The target is an S4 domain protein from Bacillota.

Target sequence: MKIETIAIETETIQLDHFLKWAGILPSGGAVKPLIEAGRIRHNGEAETARRRKLSDGDIIEIEGLGAWKVACRKD

Starting nanobody, numbered sequentially along the chain: QLQLVESGGGLVQAGGSLRLSCTASGSARTMGWFRQGPGKEREFVASIRWSDGSPYYVDSVKGRFTISRDNAKNTLYLQMNSLKSEDTAVYYCAALTGSGYYSEMHWGKGTRVTVSS

Predicted structure:
Amino acid sequence: MKIETIAIETETIQLDHFLKWAGILPSGGAVKPLIEAGRIRHNGEAETARRRKLSDGDIIEIEGLGAWKVACRKD
Amino acid sequence: QLQLVESGGGLVQAGGSLRLSCTASGSARTMGWFRQGPGKEREFVASIRWSDGSPYYVDSVKGRFTISRDNAKNTLYLQMNSLKSEDTAVYYCAALTGSGYYSEMHWGKGTRVTVSS
Repeated sequence: MKIETIAIETETIQLDHFLKWAGILPSGGAVKPLIEAGRIRHNGEAETARRRKLSDGDIIEIEGLGAWKVACRKD
Repeated sequence: QLQLVESGGGLVQAGGSLRLSCTASGSARTMGWFRQGPGKEREFVASIRWSDGSPYYVDSVKGRFTISRDNAKNTLYLQMNSLKSEDTAVYYCAALTGSGYYSEMHWGKGTRVTVSS
């Protein structure tokens, strides 16, 4: 499975902000229902908080959509 | 190299409004606004998915800020209403480009917004 790396240039980013910045969800899609359905994993663990702070190297998986790696770049 | 040029910043009284613009020299999958207040880290504010115009806002600006786009002009807007002193920051236009295994983030030079009380 190919994992796309998404650049951010902050030290951290909240999970919901990351998913919206990355444009991953369908139009109108919301993070909260996916979390409530148990469809989001963070570094292999079920994610229960939509405002979870993510950092460099974190892996987000969404059942049925794919997987993405967070890349924080400080230039 | 994708170029992003912001405009519309300035000095405004609390409760006032400003409209920021950002013109892009090319296409992006997502464009948005980040801001950096005095002594603070740069933080995400709002984004719009370019393909369908789907907007998103952080909670602190919901109901006060509206992000929009003009696809024909390749221009991103941020309408900022009911401004507060905590909105004082340099506002950066940002774009996420690329796909596949790696995406890149691009920044404008920023436009300063000062909200006086």

Every structure and outcome here reflects a computed view of the interface, not a laboratory measurement.

The first design carries p.Arg29Ser. In the starting nanobody, the initial baseline, Arg29 forms a salt bridge with target Glu4 and a hydrogen bond to the backbone of target Ala22. The design scores far below the baseline and is set aside. No reliable binding pose emerges, probably because serine has neither the reach nor the charge to link those sites.

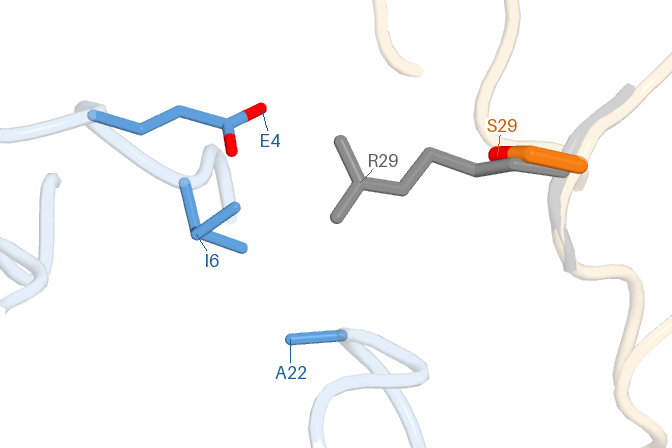
The p.Arg29Ser replacement overlaid on the baseline pose, with the old side chain gray, the new one orange, and target Glu4, Ile6 and Ala22 blue. These views use one predicted model apiece and draw its polar contacts as dashes; only those that persist from model to model count as bonds in the text.

The replacement p.Tyr56Ser removes a ring that rests against target His17 and Lys20. It is predicted to be harmless but brings no gain, so the baseline keeps tyrosine. Ser56 touches only Lys20, and binder Lys62 now lies near that like charge. The ring's contact with His17 appears dispensable.

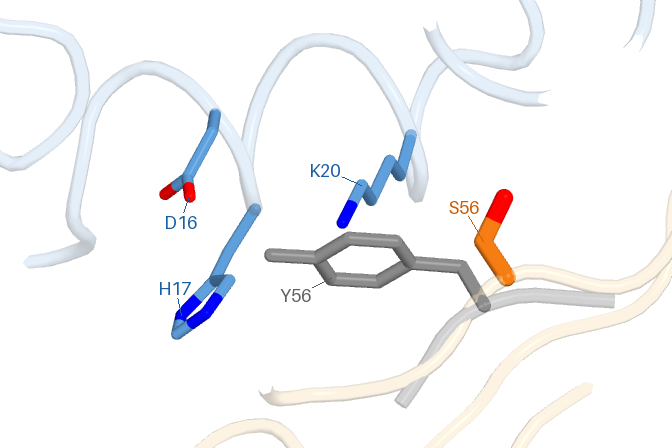
The p.Tyr56Ser replacement beside target Asp16, His17 and Lys20.

Binder Thr30 lies against target Trp21 and hydrogen-bonds to its backbone. With p.Thr30Val, predicted affinity decreases sharply, and the nanobody cannot be placed with confidence. Valine is nearly the same shape but has a methyl in place of the hydroxyl, which suggests that the hydrogen bond is what matters here.

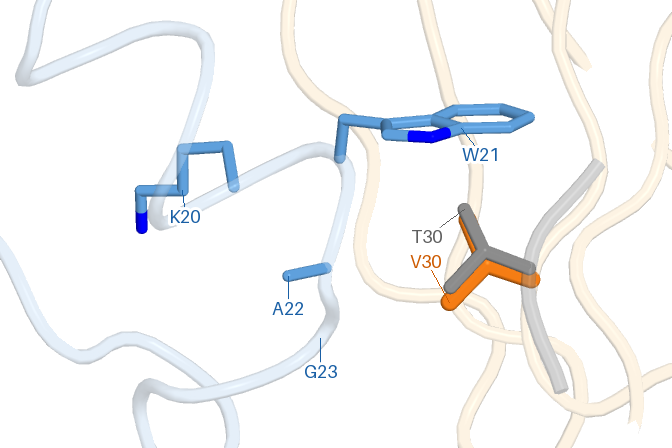
Target residues Lys20 to Gly23 around p.Thr30Val.

The replacement p.Ala94Ile enlarges another side chain in contact with target Trp21. The result is a large predicted loss, with no well-defined complex. A branched isoleucine may simply not fit where alanine's methyl meets the tryptophan.

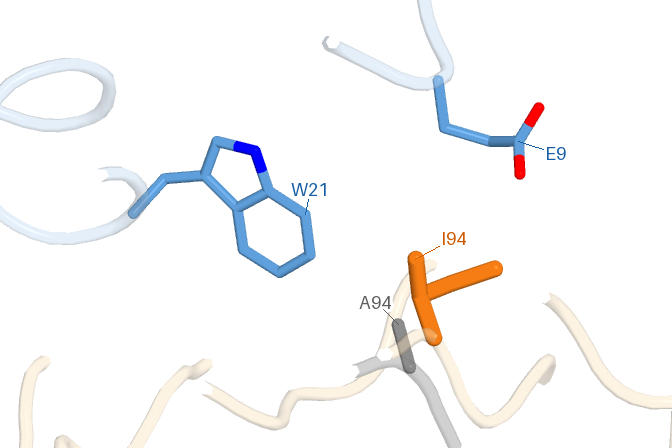
The p.Ala94Ile replacement with target Glu9 and Trp21.

The next design combines p.Gly32Tyr, p.Tyr102Glu and p.Glu104Leu. Binder Tyr102 leans on target Thr5, while Gly32 and Glu104 only graze target Trp21 and Ala7, respectively. The combination is predicted to be very harmful, and its binding mode is uncertain. Crowding near Trp21 and lost packing on Thr5 are both plausible causes, but they cannot be separated.

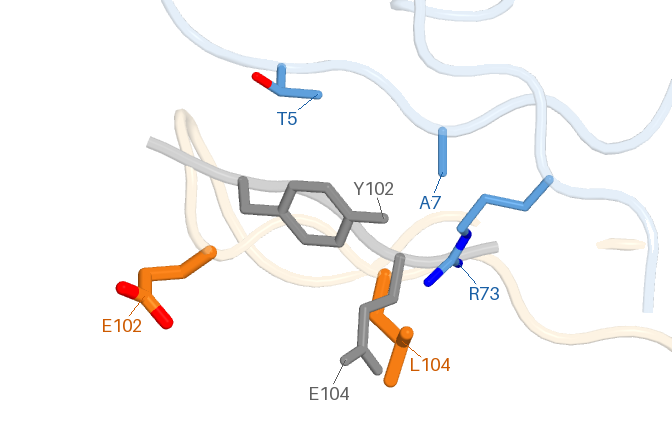
The p.Tyr102Glu and p.Glu104Leu replacements overlaid on the baseline pose, near target Thr5, Ala7 and Arg73.

Another design brings together p.Arg29Lys, p.Gly100Gln and p.Glu104Asp. Arg29 links target Glu4 and Ala22, whereas Gly100 and Glu104 have only marginal contact with target Glu4 and Ala7. It scores far below the baseline and yields no dependable pose. Lysine retains the charge but may not reproduce arginine's hydrogen-bonding geometry, although either accompanying replacement could also be responsible.

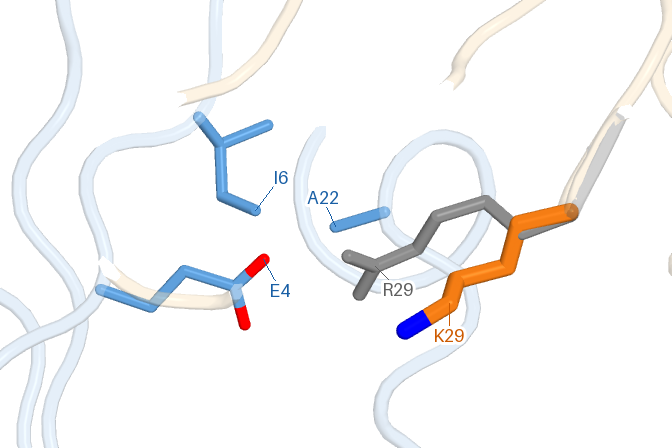
The p.Arg29Lys replacement overlaid on the baseline pose, with target Glu4, Ile6 and Ala22.

The replacements p.Thr97Ser, p.Tyr101Leu and p.Met105Ser come next. Thr97 has no persistent partner. Tyr101 touches and hydrogen-bonds to target Lys2 and pairs its backbone with target Thr5, while Met105 lies across target Ala7, Ile8, Glu9 and Trp21. Together they are predicted to weaken binding greatly, leaving the pose unresolved. Losing methionine's broad nonpolar contact is one possible cause.

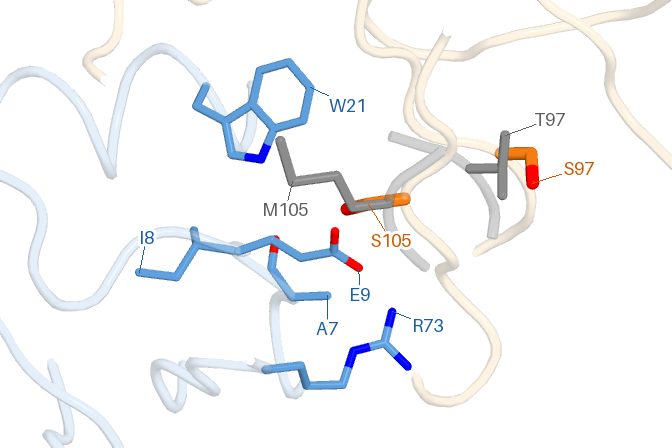
The p.Met105Ser and p.Thr97Ser replacements overlaid on the baseline pose, near target Ala7 to Glu9 and Trp21.

On its own, p.Tyr101Leu removes the ring and hydroxyl beside target Lys2. Predicted affinity increases, and this design becomes the baseline. Leu101 gives up the hydrogen bond to Lys2 but keeps the packing and the backbone pairing with target Thr5. Elsewhere, binder Glu41 and Arg49 gain contact with target Glu11 and Gly23. Leucine may suit the hydrocarbon part of the lysine, and the preceding loss probably involved the other replacements.

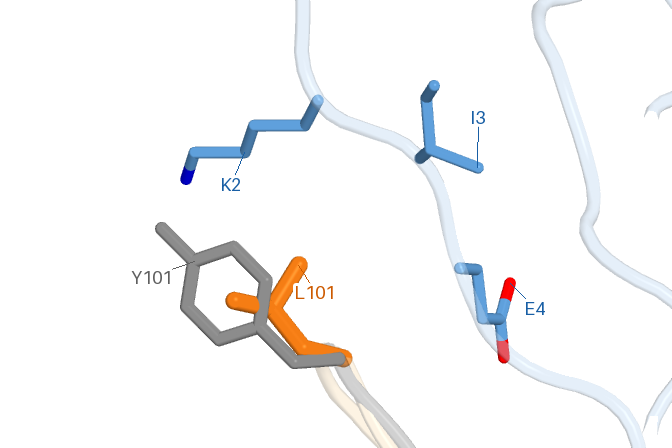
Target Lys2, Ile3 and Glu4 around p.Tyr101Leu.

The replacement p.Arg49Glu reverses the charge of a residue that rests on target Gly23 and hydrogen-bonds to the backbone at Gly23 and Leu25. A large predicted loss follows, with no credible placement of the binder. Backbone carbonyls need hydrogen-bond donors, which arginine offers and glutamate does not, so the loop probably loses its partner.

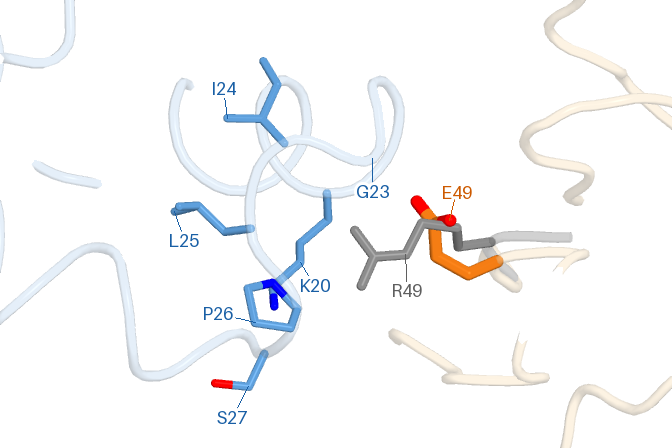
The p.Arg49Glu replacement beside target Lys20 and Gly23 to Ser27.

With p.Met105Thr, the side chain spanning target Ala7 to Glu9 and Trp21 becomes shorter and more polar. The design scores below the baseline. The nanobody adopts a different pose, in which Thr105 hydrogen-bonds to the backbone of target Pro26. In this sequence, threonine apparently cannot maintain the arrangement that methionine supports.

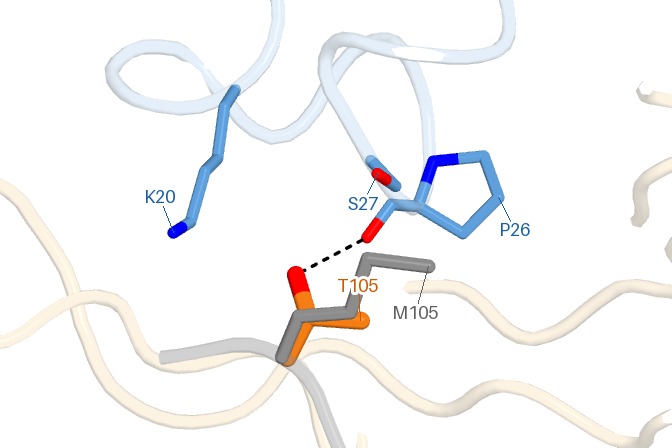
The p.Met105Thr replacement near target Lys20, Pro26 and Ser27, with the baseline binder overlaid on the variant's pose.

The pair p.Arg29Met and p.Tyr102His alters the link to target Glu4 and Ala22 and the ring against target Thr5. It is predicted to be strongly harmful, and no convincing complex forms. Methionine is long but cannot make a salt bridge, which again points to position 29, though histidine may contribute.

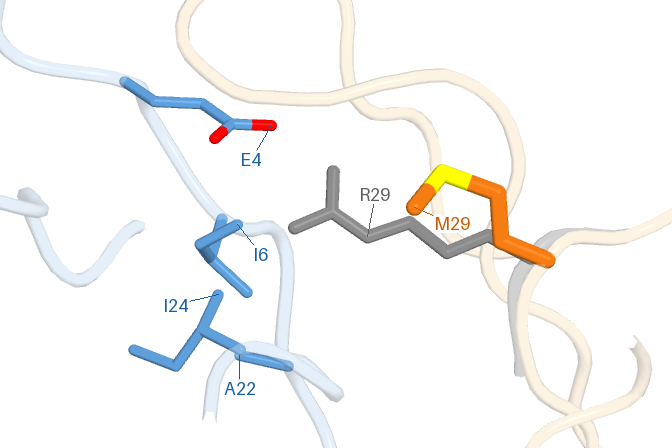
The p.Arg29Met replacement overlaid on the baseline pose, with target Glu4, Ile6, Ala22 and Ile24.

The next design joins p.Thr97Ser, p.Glu104Arg and p.Met105Thr. Thr97 makes no lasting contact, Glu104 brushes target Ala7, and Met105 covers target Ala7 to Glu9 and Trp21. The outcome is a predicted gain, and all three enter the baseline. Thr105 pairs backbone to backbone with Ala7, makes a further hydrogen bond to that backbone, and both touches and hydrogen-bonds to Trp21.

Contacts shift elsewhere too: binder Ser47 meets Trp21, Tyr102 takes over from Leu96 against Ala7, and Ser103 trades side-chain bonds to the target backbone for one to target Glu4. Because p.Met105Thr alone scores below the same baseline, one or both companions seem necessary. Their contacts do not explain why, since Ser97 and Arg104 engage the target no more than their predecessors.

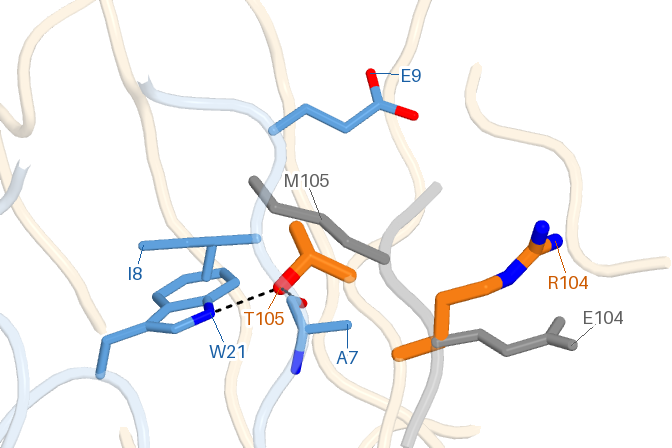
Target Ala7, Ile8, Glu9 and Trp21 around p.Met105Thr and p.Glu104Arg.

The replacements p.Thr30Val, p.Ala94Val and p.Ala95Phe all border target Trp21. Thr30 bonds to its backbone, Ala94 sits against it, and Ala95 scarcely reaches it. Predicted affinity decreases steeply, and the binder has no settled position. The missing hydroxyl was damaging by itself earlier, and extra bulk may compound the problem.

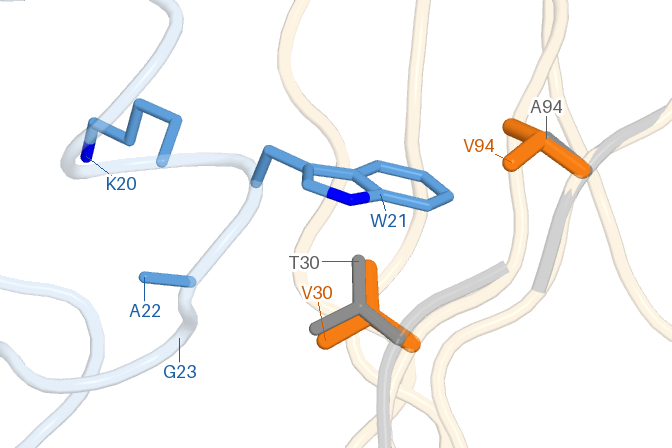
The p.Thr30Val and p.Ala94Val replacements overlaid on the baseline pose, beside target Lys20 to Gly23.

In the design with p.Ser54Asn and p.Pro55Thr, the original serine only skims target Gly28 and the proline has no regular partner. It scores far below the baseline. The pose changes, leaving both new residues in faint contact with target Leu65. Lost contacts hardly explain this; proline may help hold the binder's loop in shape.

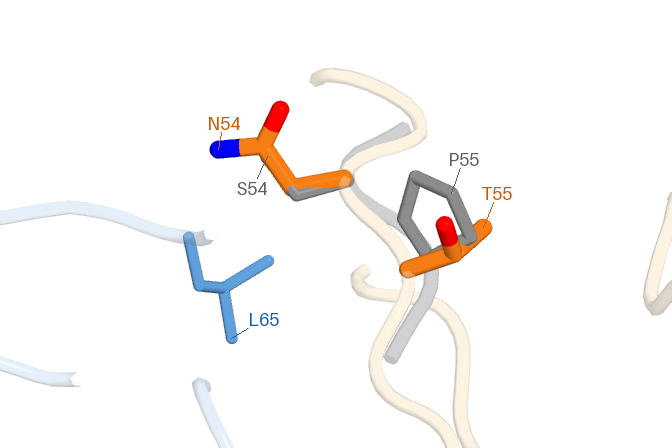
The p.Ser54Asn and p.Pro55Thr replacements near target Leu65, with the baseline binder overlaid on the variant's pose.

The pair p.Ser54Glu and p.Gly98Ser changes the same serine near target Gly28, along with a glycine that has no stable contact. It is predicted to strengthen binding, and both replacements are carried forward. Glu54 hydrogen-bonds to the Gly28 backbone, Ser98 lightly touches target Glu4, and binder Leu101 now also rests against Glu4. A carboxylate reaching a backbone amide is a plausible source of the gain, although Ser98 may share in it.

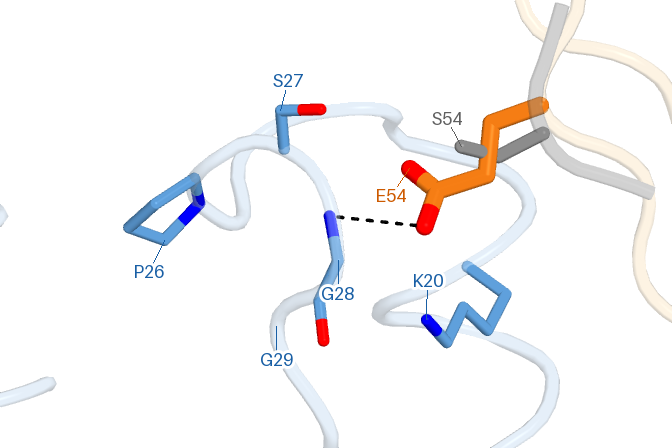
The p.Ser54Glu replacement beside target Lys20 and Pro26 to Gly29.

Next, p.Arg29Ser is combined with p.Leu96Ile. Arg29 still holds target Glu4 and Ala22, and Leu96 nestles among target Ile6, Trp21 and Ala22. The pair is predicted to be harmful. Ser29 finds no consistent partner, Ile96 retains only Trp21, and binder Arg49 leaves target Gly23 and touches Ser27. Either replacement could contribute. The loss is milder than for p.Arg29Ser in the starting nanobody, perhaps because the interface now has more support elsewhere.

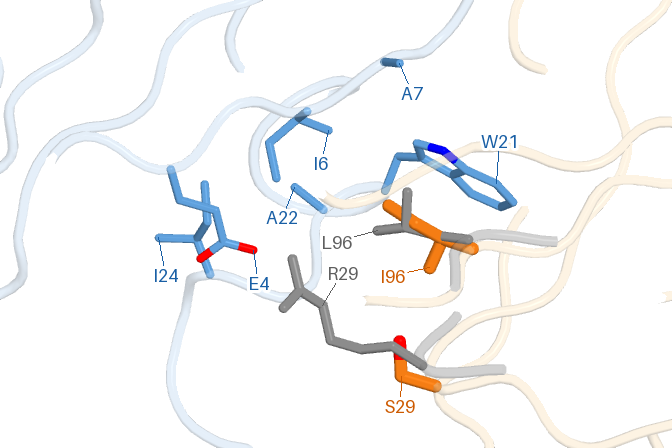
The p.Leu96Ile and p.Arg29Ser replacements with target Glu4, Ile6, Trp21 and Ala22.

Another design carries p.Arg29Tyr, p.Arg49Leu and p.Ser98His. Arg29 engages target Glu4 and Ala22, Arg49 bonds to the target backbone at Gly23 and Leu25, and Ser98 grazes Glu4. The predicted loss is large. Tyr29 touches Gly23 and bonds to its backbone, Leu49 hardly reaches that residue, and binder Leu96 loses target Ile6. A new salt bridge from binder Glu54 to target Lys20 apparently cannot make up for the arginines' polar contacts.

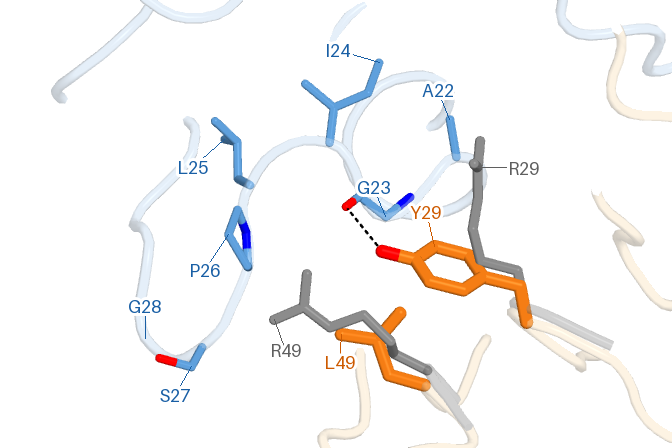
Target residues Ala22 to Gly28 around p.Arg49Leu and p.Arg29Tyr.

The replacements p.Glu54Ser and p.Thr105Ser shorten the glutamate bonded to target Gly28 and the threonine that engages target Ala7 and Trp21. The design scores far below the baseline. Ser54 loses the Gly28 bond, while Ser105 keeps threonine's hydrogen bonds but not its packing on Trp21. Binder Glu41, Asp59 and Trp107 also lose polar contacts with target Thr12, Arg50 and Glu9, respectively. The carboxylate, the threonine methyl or both probably help seat the wider interface.

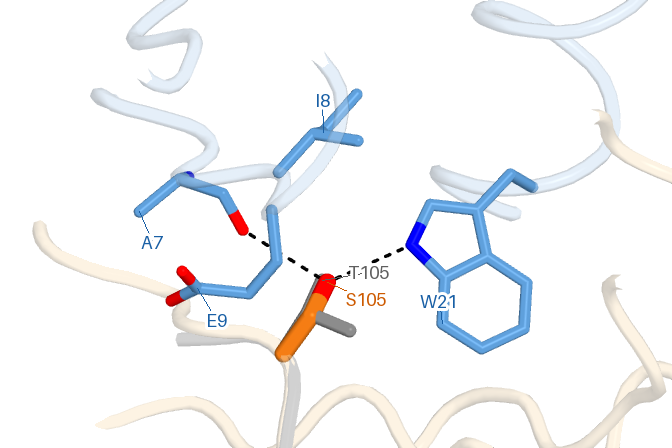
The p.Thr105Ser replacement with target Ala7, Ile8, Glu9 and Trp21.

The best design overall carries p.Ser54Glu, p.Thr97Ser, p.Gly98Ser, p.Tyr101Leu, p.Glu104Arg and p.Met105Thr. It scores far above the starting nanobody, and its interface is predicted with confidence.

Final sequence: QLQLVESGGGLVQAGGSLRLSCTASGSARTMGWFRQGPGKEREFVASIRWSDGEPYYVDSVKGRFTISRDNAKNTLYLQMNSLKSEDTAVYYCAALSSSGLYSRTHWGKGTRVTVSS

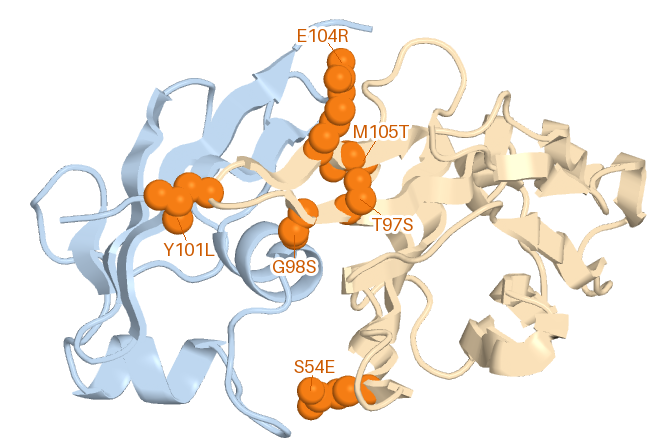
The whole final complex, with the target pale blue, the binder pale orange, and side chains that differ from the start as orange spheres.

The predictions favor a binder that fits closely around target Trp21, using Thr30, Phe34, Ser47, Ala94, Leu96 and Thr105. Position 30 appears to need its hydroxyl, and position 94 a small side chain. Alongside this site, binder residues 101, 103 and 105 pair their backbones with the target strand at Thr5 and Ala7. Leucine is preferred to tyrosine at 101, while threonine at 105 is favored only in the company of Ser97 and Arg104, whose separate roles are untested.

Around this core, the predictions favor long polar side chains: Arg29 for target Glu4 and Ala22, Arg49 for the target backbone at Gly23 and Leu25, and Glu54, introduced with Ser98, for target Gly28. Binder Asp59 adds salt bridges to target Arg50 and Arg51, whereas the ring at binder position 56 seems optional. The changes to avoid are replacing Arg29 or Arg49, removing the Thr30 hydroxyl, adding bulk at Ala94 and, on less direct evidence, disturbing Pro55 or trimming position 105 to serine.